Student: The target is cell division protein ZapA from Campylobacterales.

Target sequence: MKKVTITVASKDYTITLEDAFAAHFSKDLEMVIGKKKGLDTKELLTAFVQKCYENYTQEHQMSAMVMNIESKLSKD

Starting minibinder: NPKFNVPIDVNPNGPASDDDRDIEELLLIYAKFSAVVNQPPESEASKEIARLARLLMKTFLRIEKRRAAQQ

Predicted complex (target, then binder):
């Protein structure tokens, strides 16, 4: 287990994660926080929406690829 | 399903505050969501994302209501 510390609403919280995920999550948090000292709750909500958008685009890219392959296979 | 059963724990550093439980819940939900999105897309992941989104909105609205009542 590894610990990642984040400041939310001017208070520090420690998140304990598996080692394999902790490095990925820490990097994600660094990208969201940037040069700021921490986040407020609205900024955390914004980070969540950004993750939803990333998941949405991945699903659509996969769906588009499947449709393109199916179109090519149906042409004789 | 071990795919979504990732051990995550959140604790405040320092003295307790009225908002700690709700902020801990937000961070927990965000971390769980990040773990699910980092996996290949499939119908089980989409269901977990929807569940987490509902929990996040409930928790966020609870925090905003508390803050409004304090003003």
């Amino acid at each position: 287990m590894k610990k990642v510390t984040i400041t939310v609403a001017s208070k520090d919280y420690t998140i304990t994660l598996e080692d394999a995920f902790a490095a990925h999550f820490s990097k994600d948090l660094e990208m969201v926080i940037g040069k700021k000292k921490g986040l407020d709750t609205k900024e955390l909500l914004t980070a969540f929406v950004q993750k939803c958008y990333e998941n949405y685009t991945q699903e659509h890219q996969m769906s588009a690829m499947v449709m393109n392959i199916e179109s090519k296979l149906s042409k004789d | 399903n071990p795919k979504f059963n990732v051990p995550i724990d959140v604790n405040p550093n320092g003295p307790a505050s009225d908002d700690d439980r709700d902020i801990e819940e937000l961070l927990l939900i965000y971390a769980k969501f990040s773990a699910v999105v980092n996996q290949p897309p499939e119908s089980e992941a989409s269901k977990e994302i929807a569940r987490l989104a509902r929990l996040l909105m409930k928790t966020f609205l609870r925090i905003e209501k508390r803050r409004a009542a304090q003003q």

Tutor: All structures and binding effects here are computed, not measured.

Student: The binder's Ile23, in its first helix, rests against the target's Val8 and Tyr13. Should I worry that I23W might wreck binding?

Tutor: Yes, binding is predicted to worsen greatly, so the starting design remains the incumbent. The variant has no reliable placement on the target. Tryptophan is probably too bulky for this space.

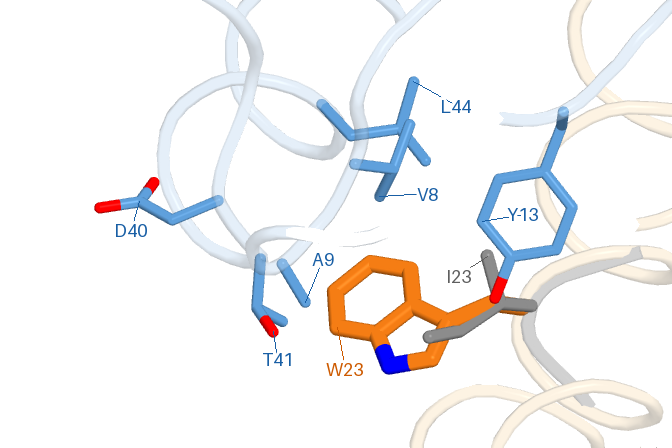
I23W near target Val8 and Tyr13, with the old side chain gray, the new one orange and target residues blue. Each close-up shows one of several predicted models, with close polar atoms joined by dashes; a bond that most other predictions lack is treated as absent in the text.

Student: Binder Tyr30, on the same helix, touches target Phe25, Leu44, Ala47, Phe48 and Lys51. Would I regret ordering Y30D?

Tutor: Probably; predicted binding gets far worse, and the bound arrangement is uncertain. Aspartate likely leaves this largely hydrophobic pocket unfilled while bringing in a charge that is costly to bury.

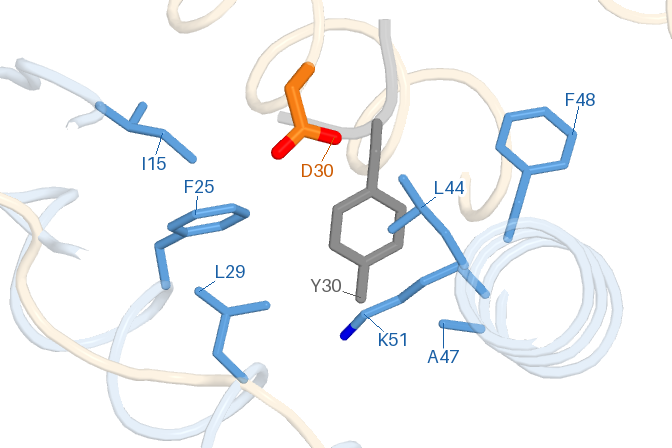
Y30D overlaid on the incumbent's pose, near target Phe25, Leu44, Phe48 and Lys51.

Student: Binder Leu27, also in the first helix, meets target Ile6, Val8, Tyr13, Ile15 and Leu44. Would L27I be an upgrade?

Tutor: Yes, a predicted upgrade, and it becomes the incumbent. Ile27 gives up Leu44 but keeps the other contacts, and binder Val10 now reaches target Tyr13. Branching closer to the backbone may fit the target's strands better.

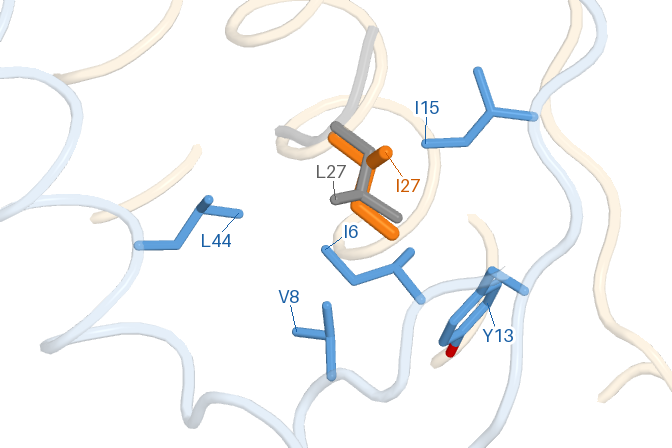
L27I among target Ile6, Val8, Tyr13, Ile15 and Leu44.

Student: Next door, binder Leu26 lies against target Thr41 and Leu44. Does L26V make the association less stable?

Tutor: No, modelled stability is about the same, and Leu26 stays. Valine keeps only Leu44, suggesting that a smaller hydrophobic side chain suffices.

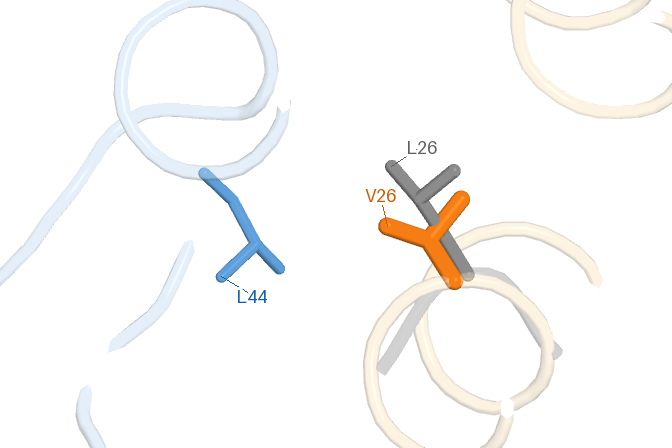
L26V beside target Leu44, with the incumbent overlaid on the variant's pose.

Student: Binder loop residue Asn13 hydrogen-bonds to target Asp12 and Thr14 and touches Tyr13, while binder Ile27 covers the target's strands. Is N13T with I27W a gain, a loss or neutral?

Tutor: A large predicted loss, so neither is kept. No trustworthy complex emerges. Tryptophan may crowd the strands, and threonine may disturb the hydrogen bonds, but their effects can't be separated.

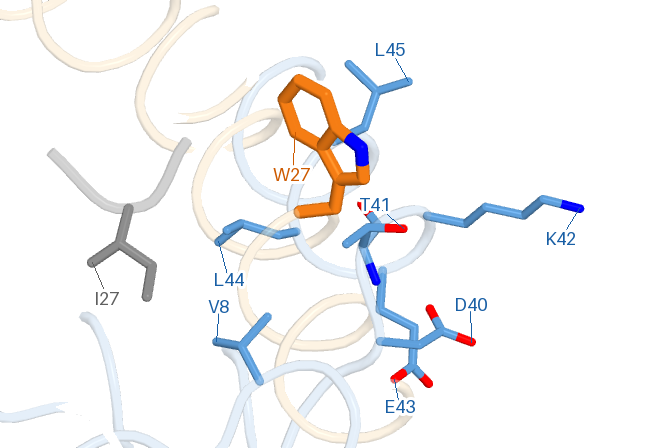
I27W overlaid on the incumbent's pose, near target Val8, Thr41 and Leu44.

Student: Asp9, in the binder's strand, pairs its backbone with target Thr16, and Leu56, in the binder's second helix, touches target Phe48. How would you sum up D9S with L56F?

Tutor: Improvement, predicted to be large, and both edits join the incumbent. Ser9 keeps the backbone bond, while Phe56 spans target Leu44, Leu45 and Phe48. Binder Ile23 also picks up target Thr41, and binder Met57 target Leu45. The ring plausibly covers this hydrophobic patch more fully, though neither edit can be credited alone.

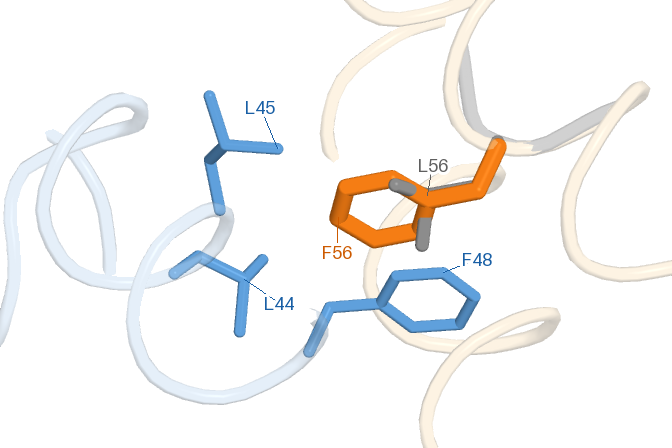
L56F beside target Leu44, Leu45 and Phe48.

Student: A turn further along, binder Phe60 leans on target Thr41, Lys42 and Leu45. Should F60L worry me?

Tutor: Yes, binding is expected to weaken, so Phe60 stays. Leucine retains Leu45 and reaches target Leu73, but loses Thr41 and Lys42. Binder Ile23 and Leu26 also part from Thr41. A flat ring may seat this end of the target helix better.

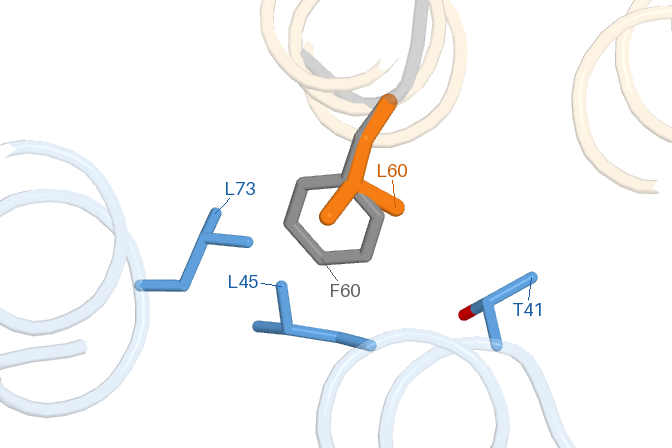
F60L near target Thr41, Leu45 and Leu73, with the incumbent overlaid on the variant's pose.

Student: In the first helix, binder Phe33 contacts target Phe48, Lys51 and Cys52. Is F33A an order I'd regret?

Tutor: No, it improves predicted binding and is carried forward. Ala33 touches only Phe48, but binder Ile29 now meets that ring too, and binder Asp20 settles against target Tyr13. Removing bulk may let the helices fit together more comfortably.

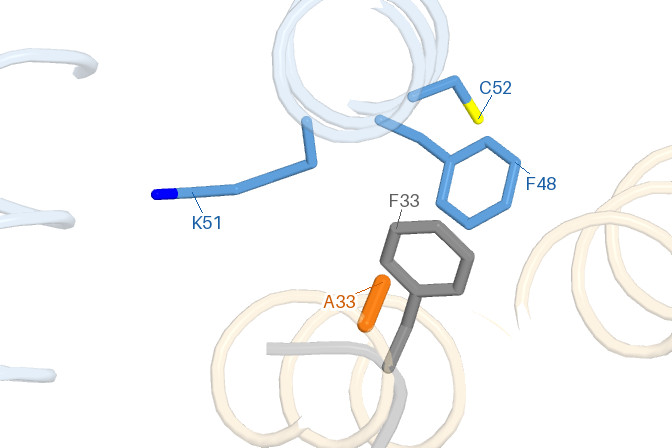
F33A beside target Phe48, Lys51 and Cys52.

Student: Ser43, in the loop between the binder's helices, has no lasting target contact. Suppose someone swaps in S43P. Is that an upgrade?

Tutor: No, more of a wash in the predictions, and it isn't kept. Proline doesn't engage the target either, and the loop seems to tolerate its rigidity.

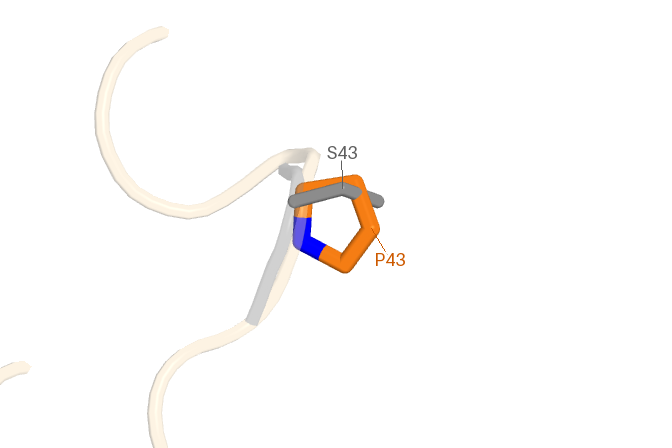
S43P, with no target residue close enough to draw.

Student: Binder strand residue Asn11 makes a backbone hydrogen bond with target Thr14. Does N11E destabilize the association?

Tutor: No, computed stability is much the same, and the incumbent stands. Glu11 makes the same bond, which presumably depends little on the side chain.

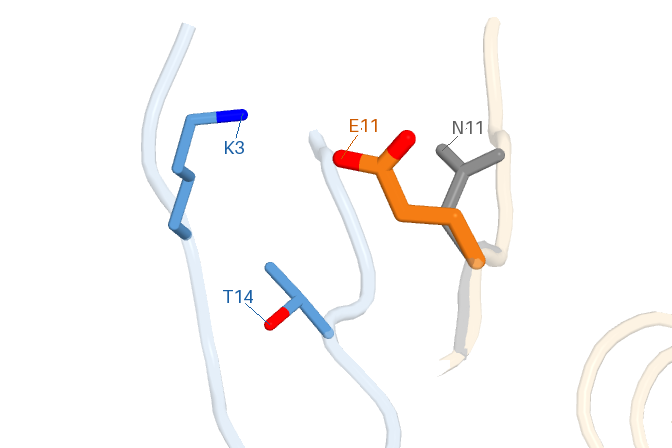
N11E near target Lys3 and Thr14.

Student: Back to binder Phe60, against target Thr41, Lys42 and Leu45. Label F60H as gain, loss or neutral.

Tutor: Neutral, as modelled, so Phe60 remains. Histidine loses Lys42 but holds Thr41 and Leu45. Given leucine's result, an aromatic ring appears to matter more here than hydrophobicity alone.

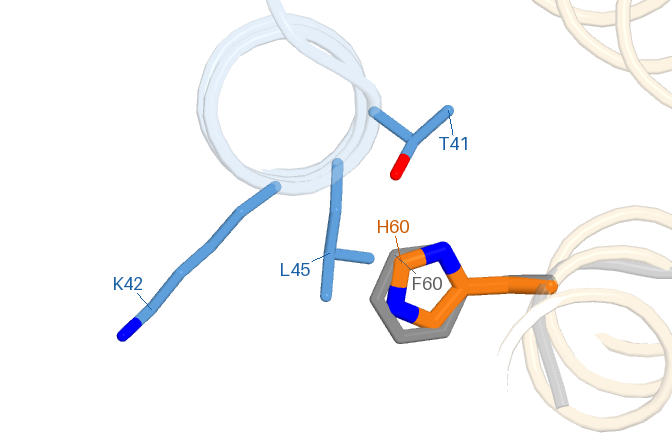
F60H beside target Thr41, Lys42 and Leu45.

Student: Binder Leu26 touches target Thr41 and Leu44. Describe the consequence of L26H.

Tutor: Decline, by prediction, and the edit is dropped. Histidine keeps only Leu44, just as valine does, so the contacts don't explain the difference. A polar ring may be poorly suited to this hydrophobic neighbor.

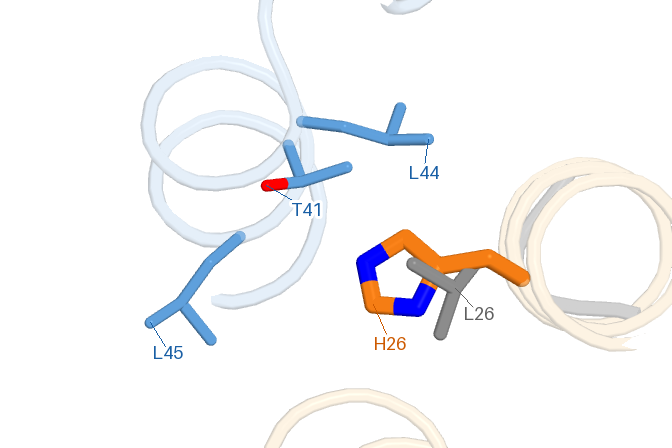
L26H near target Thr41, Leu44 and Leu45.

Student: Late in the first helix, binder Asn38 touches target Phe21 and hydrogen-bonds to His24. I'm worried N38A might spoil binding. Should I be?

Tutor: No, it seems to leave predicted binding alone, and Asn38 stays. Alanine still touches both residues, so the lost hydrogen bond probably contributes little.

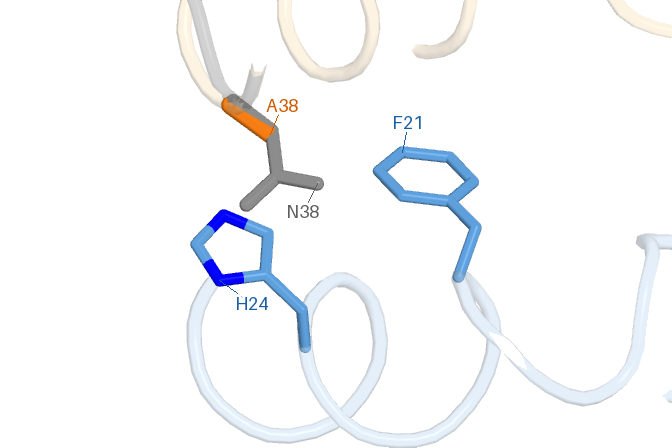
N38A beside target Phe21 and His24.

Student: Binder Ala33 meets target Phe48, and Ile49, in the binder's second helix, meets target Cys52 and Asn55. Would I regret A33R with I49K?

Tutor: Probably; computed binding is far worse, and neither is kept. Arg33 touches Phe48 and Cys52, while Lys49 trades its packing for a hydrogen bond to Asn55. Binder Ser34 loses target Asp28, and binder Val37 loses target Asn55 and Gln58. Long, positive side chains near target Lys51 may push the helices apart, but either edit could be responsible.

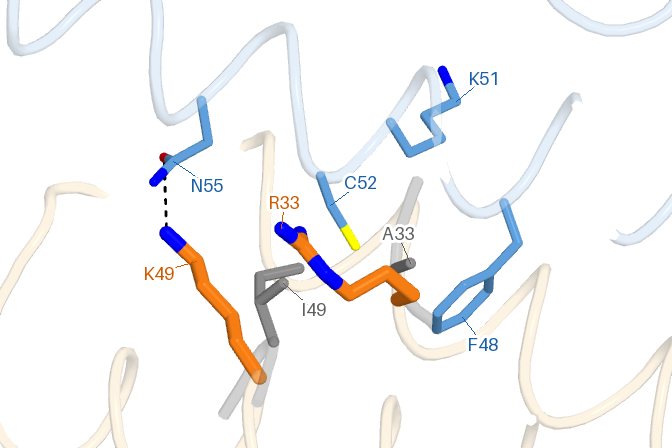
A33R and I49K near target Phe48, Lys51, Cys52 and Asn55.

Student: Pro41, in the binder's connecting loop, sits against target Met62. Would swapping in P41A be an upgrade?

Tutor: No, it's predicted to be a wash, so Pro41 remains. Alanine makes no consistent target contact, which suggests the one with Met62 is dispensable.

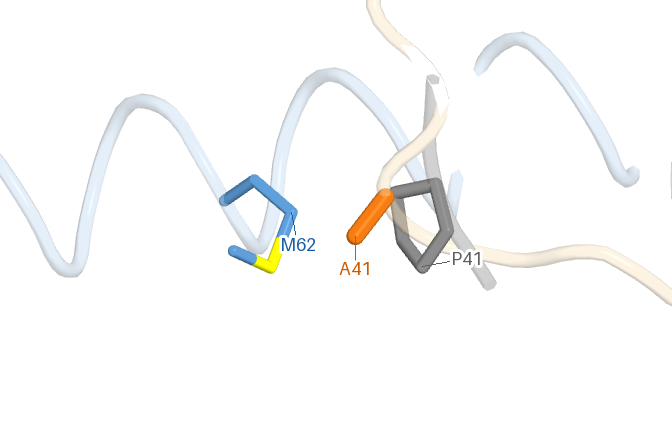
P41A near target Met62.

Student: Binder Glu24, in the first helix, lies against target Tyr13. Does E24A make the association less stable?

Tutor: No, it's predicted to become more stable, and this variant is the new incumbent. Ala24 still touches Tyr13. Binder Asn13 and Pro15 gain backbone hydrogen bonds to target Lys11, while binder Val10 and Asp20 lose Tyr13. Alanine favors helices, and removing a charge may let the neighboring loop settle better.

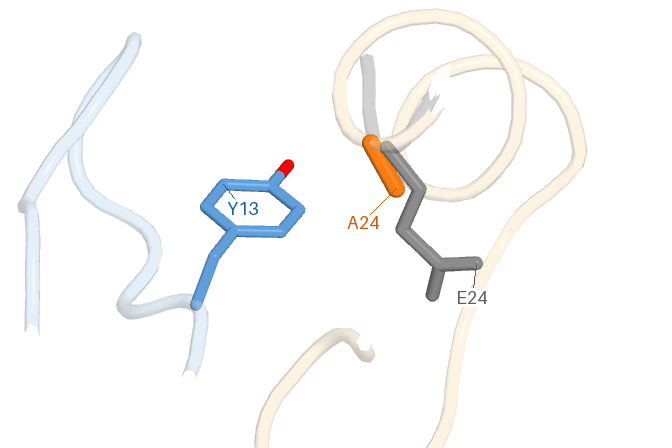
E24A beside target Tyr13.

Student: Binder Leu52, in the second helix, rests on target Phe48. Is L52P a gain, a loss or neutral?

Tutor: A large predicted loss, so Leu52 stays. Proline only grazes Phe48. Binder Asn38 loses target Phe21, and binder Ser46 loses its hydrogen bond to target Asn55. Lacking a backbone NH, proline probably distorts the helix.

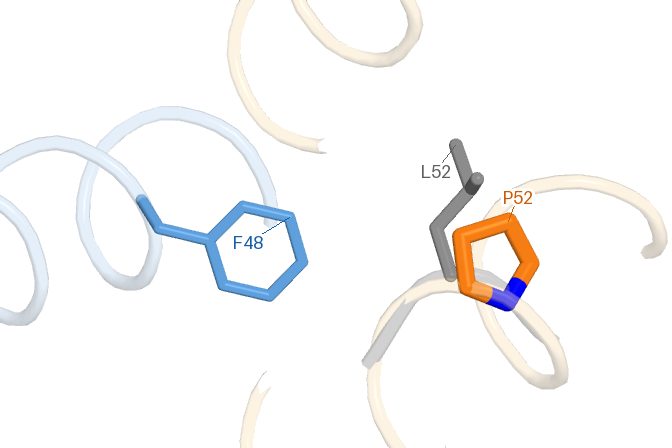
L52P beside target Phe48.

Student: Which design is best overall?

Tutor: The one carrying D9S, E24A, L27I, F33A and L56F. It is predicted to bind far better than the start, with a confidently modelled interface.

Its sequence: NPKFNVPISVNPNGPASDDDRDIAELILIYAKASAVVNQPPESEASKEIARLARLFMKTFLRIEKRRAAQQ

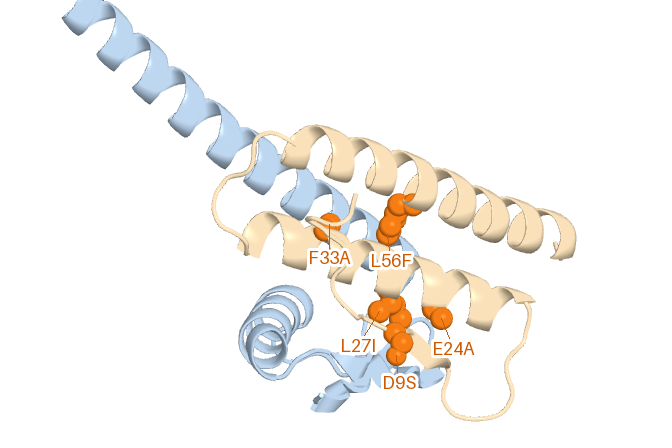
The final complex, with the target pale blue, the binder pale orange and side chains that differ from the start as orange spheres.

Student: So what does this target want from a binder?

Tutor: The predictions favor a binder strand paired with the target's backbone at Thr14 and Thr16, with some side-chain freedom at binder positions 9 and 11. Beside it, they favor branched hydrophobic residues, binder Ile23 and Ile27, over target Val8 and Tyr13. Aromatic binder residues cover the target's helices: Tyr30 between target Phe25 and Phe48, a ring at 60 against target Thr41 and Leu45, and probably Phe56 over target Leu44, Leu45 and Phe48.

On the binder, leucine or valine suits position 26, alanine suits 24 and 33, and positions 38, 41 and 43 appear forgiving. The predictions disfavor tryptophan at 23, histidine at 26, aspartate at 30, leucine at 60 and proline within the helix at 52. Extra bulk at 27 and positive charges at 33 and 49 also look risky, though that evidence comes only from paired edits.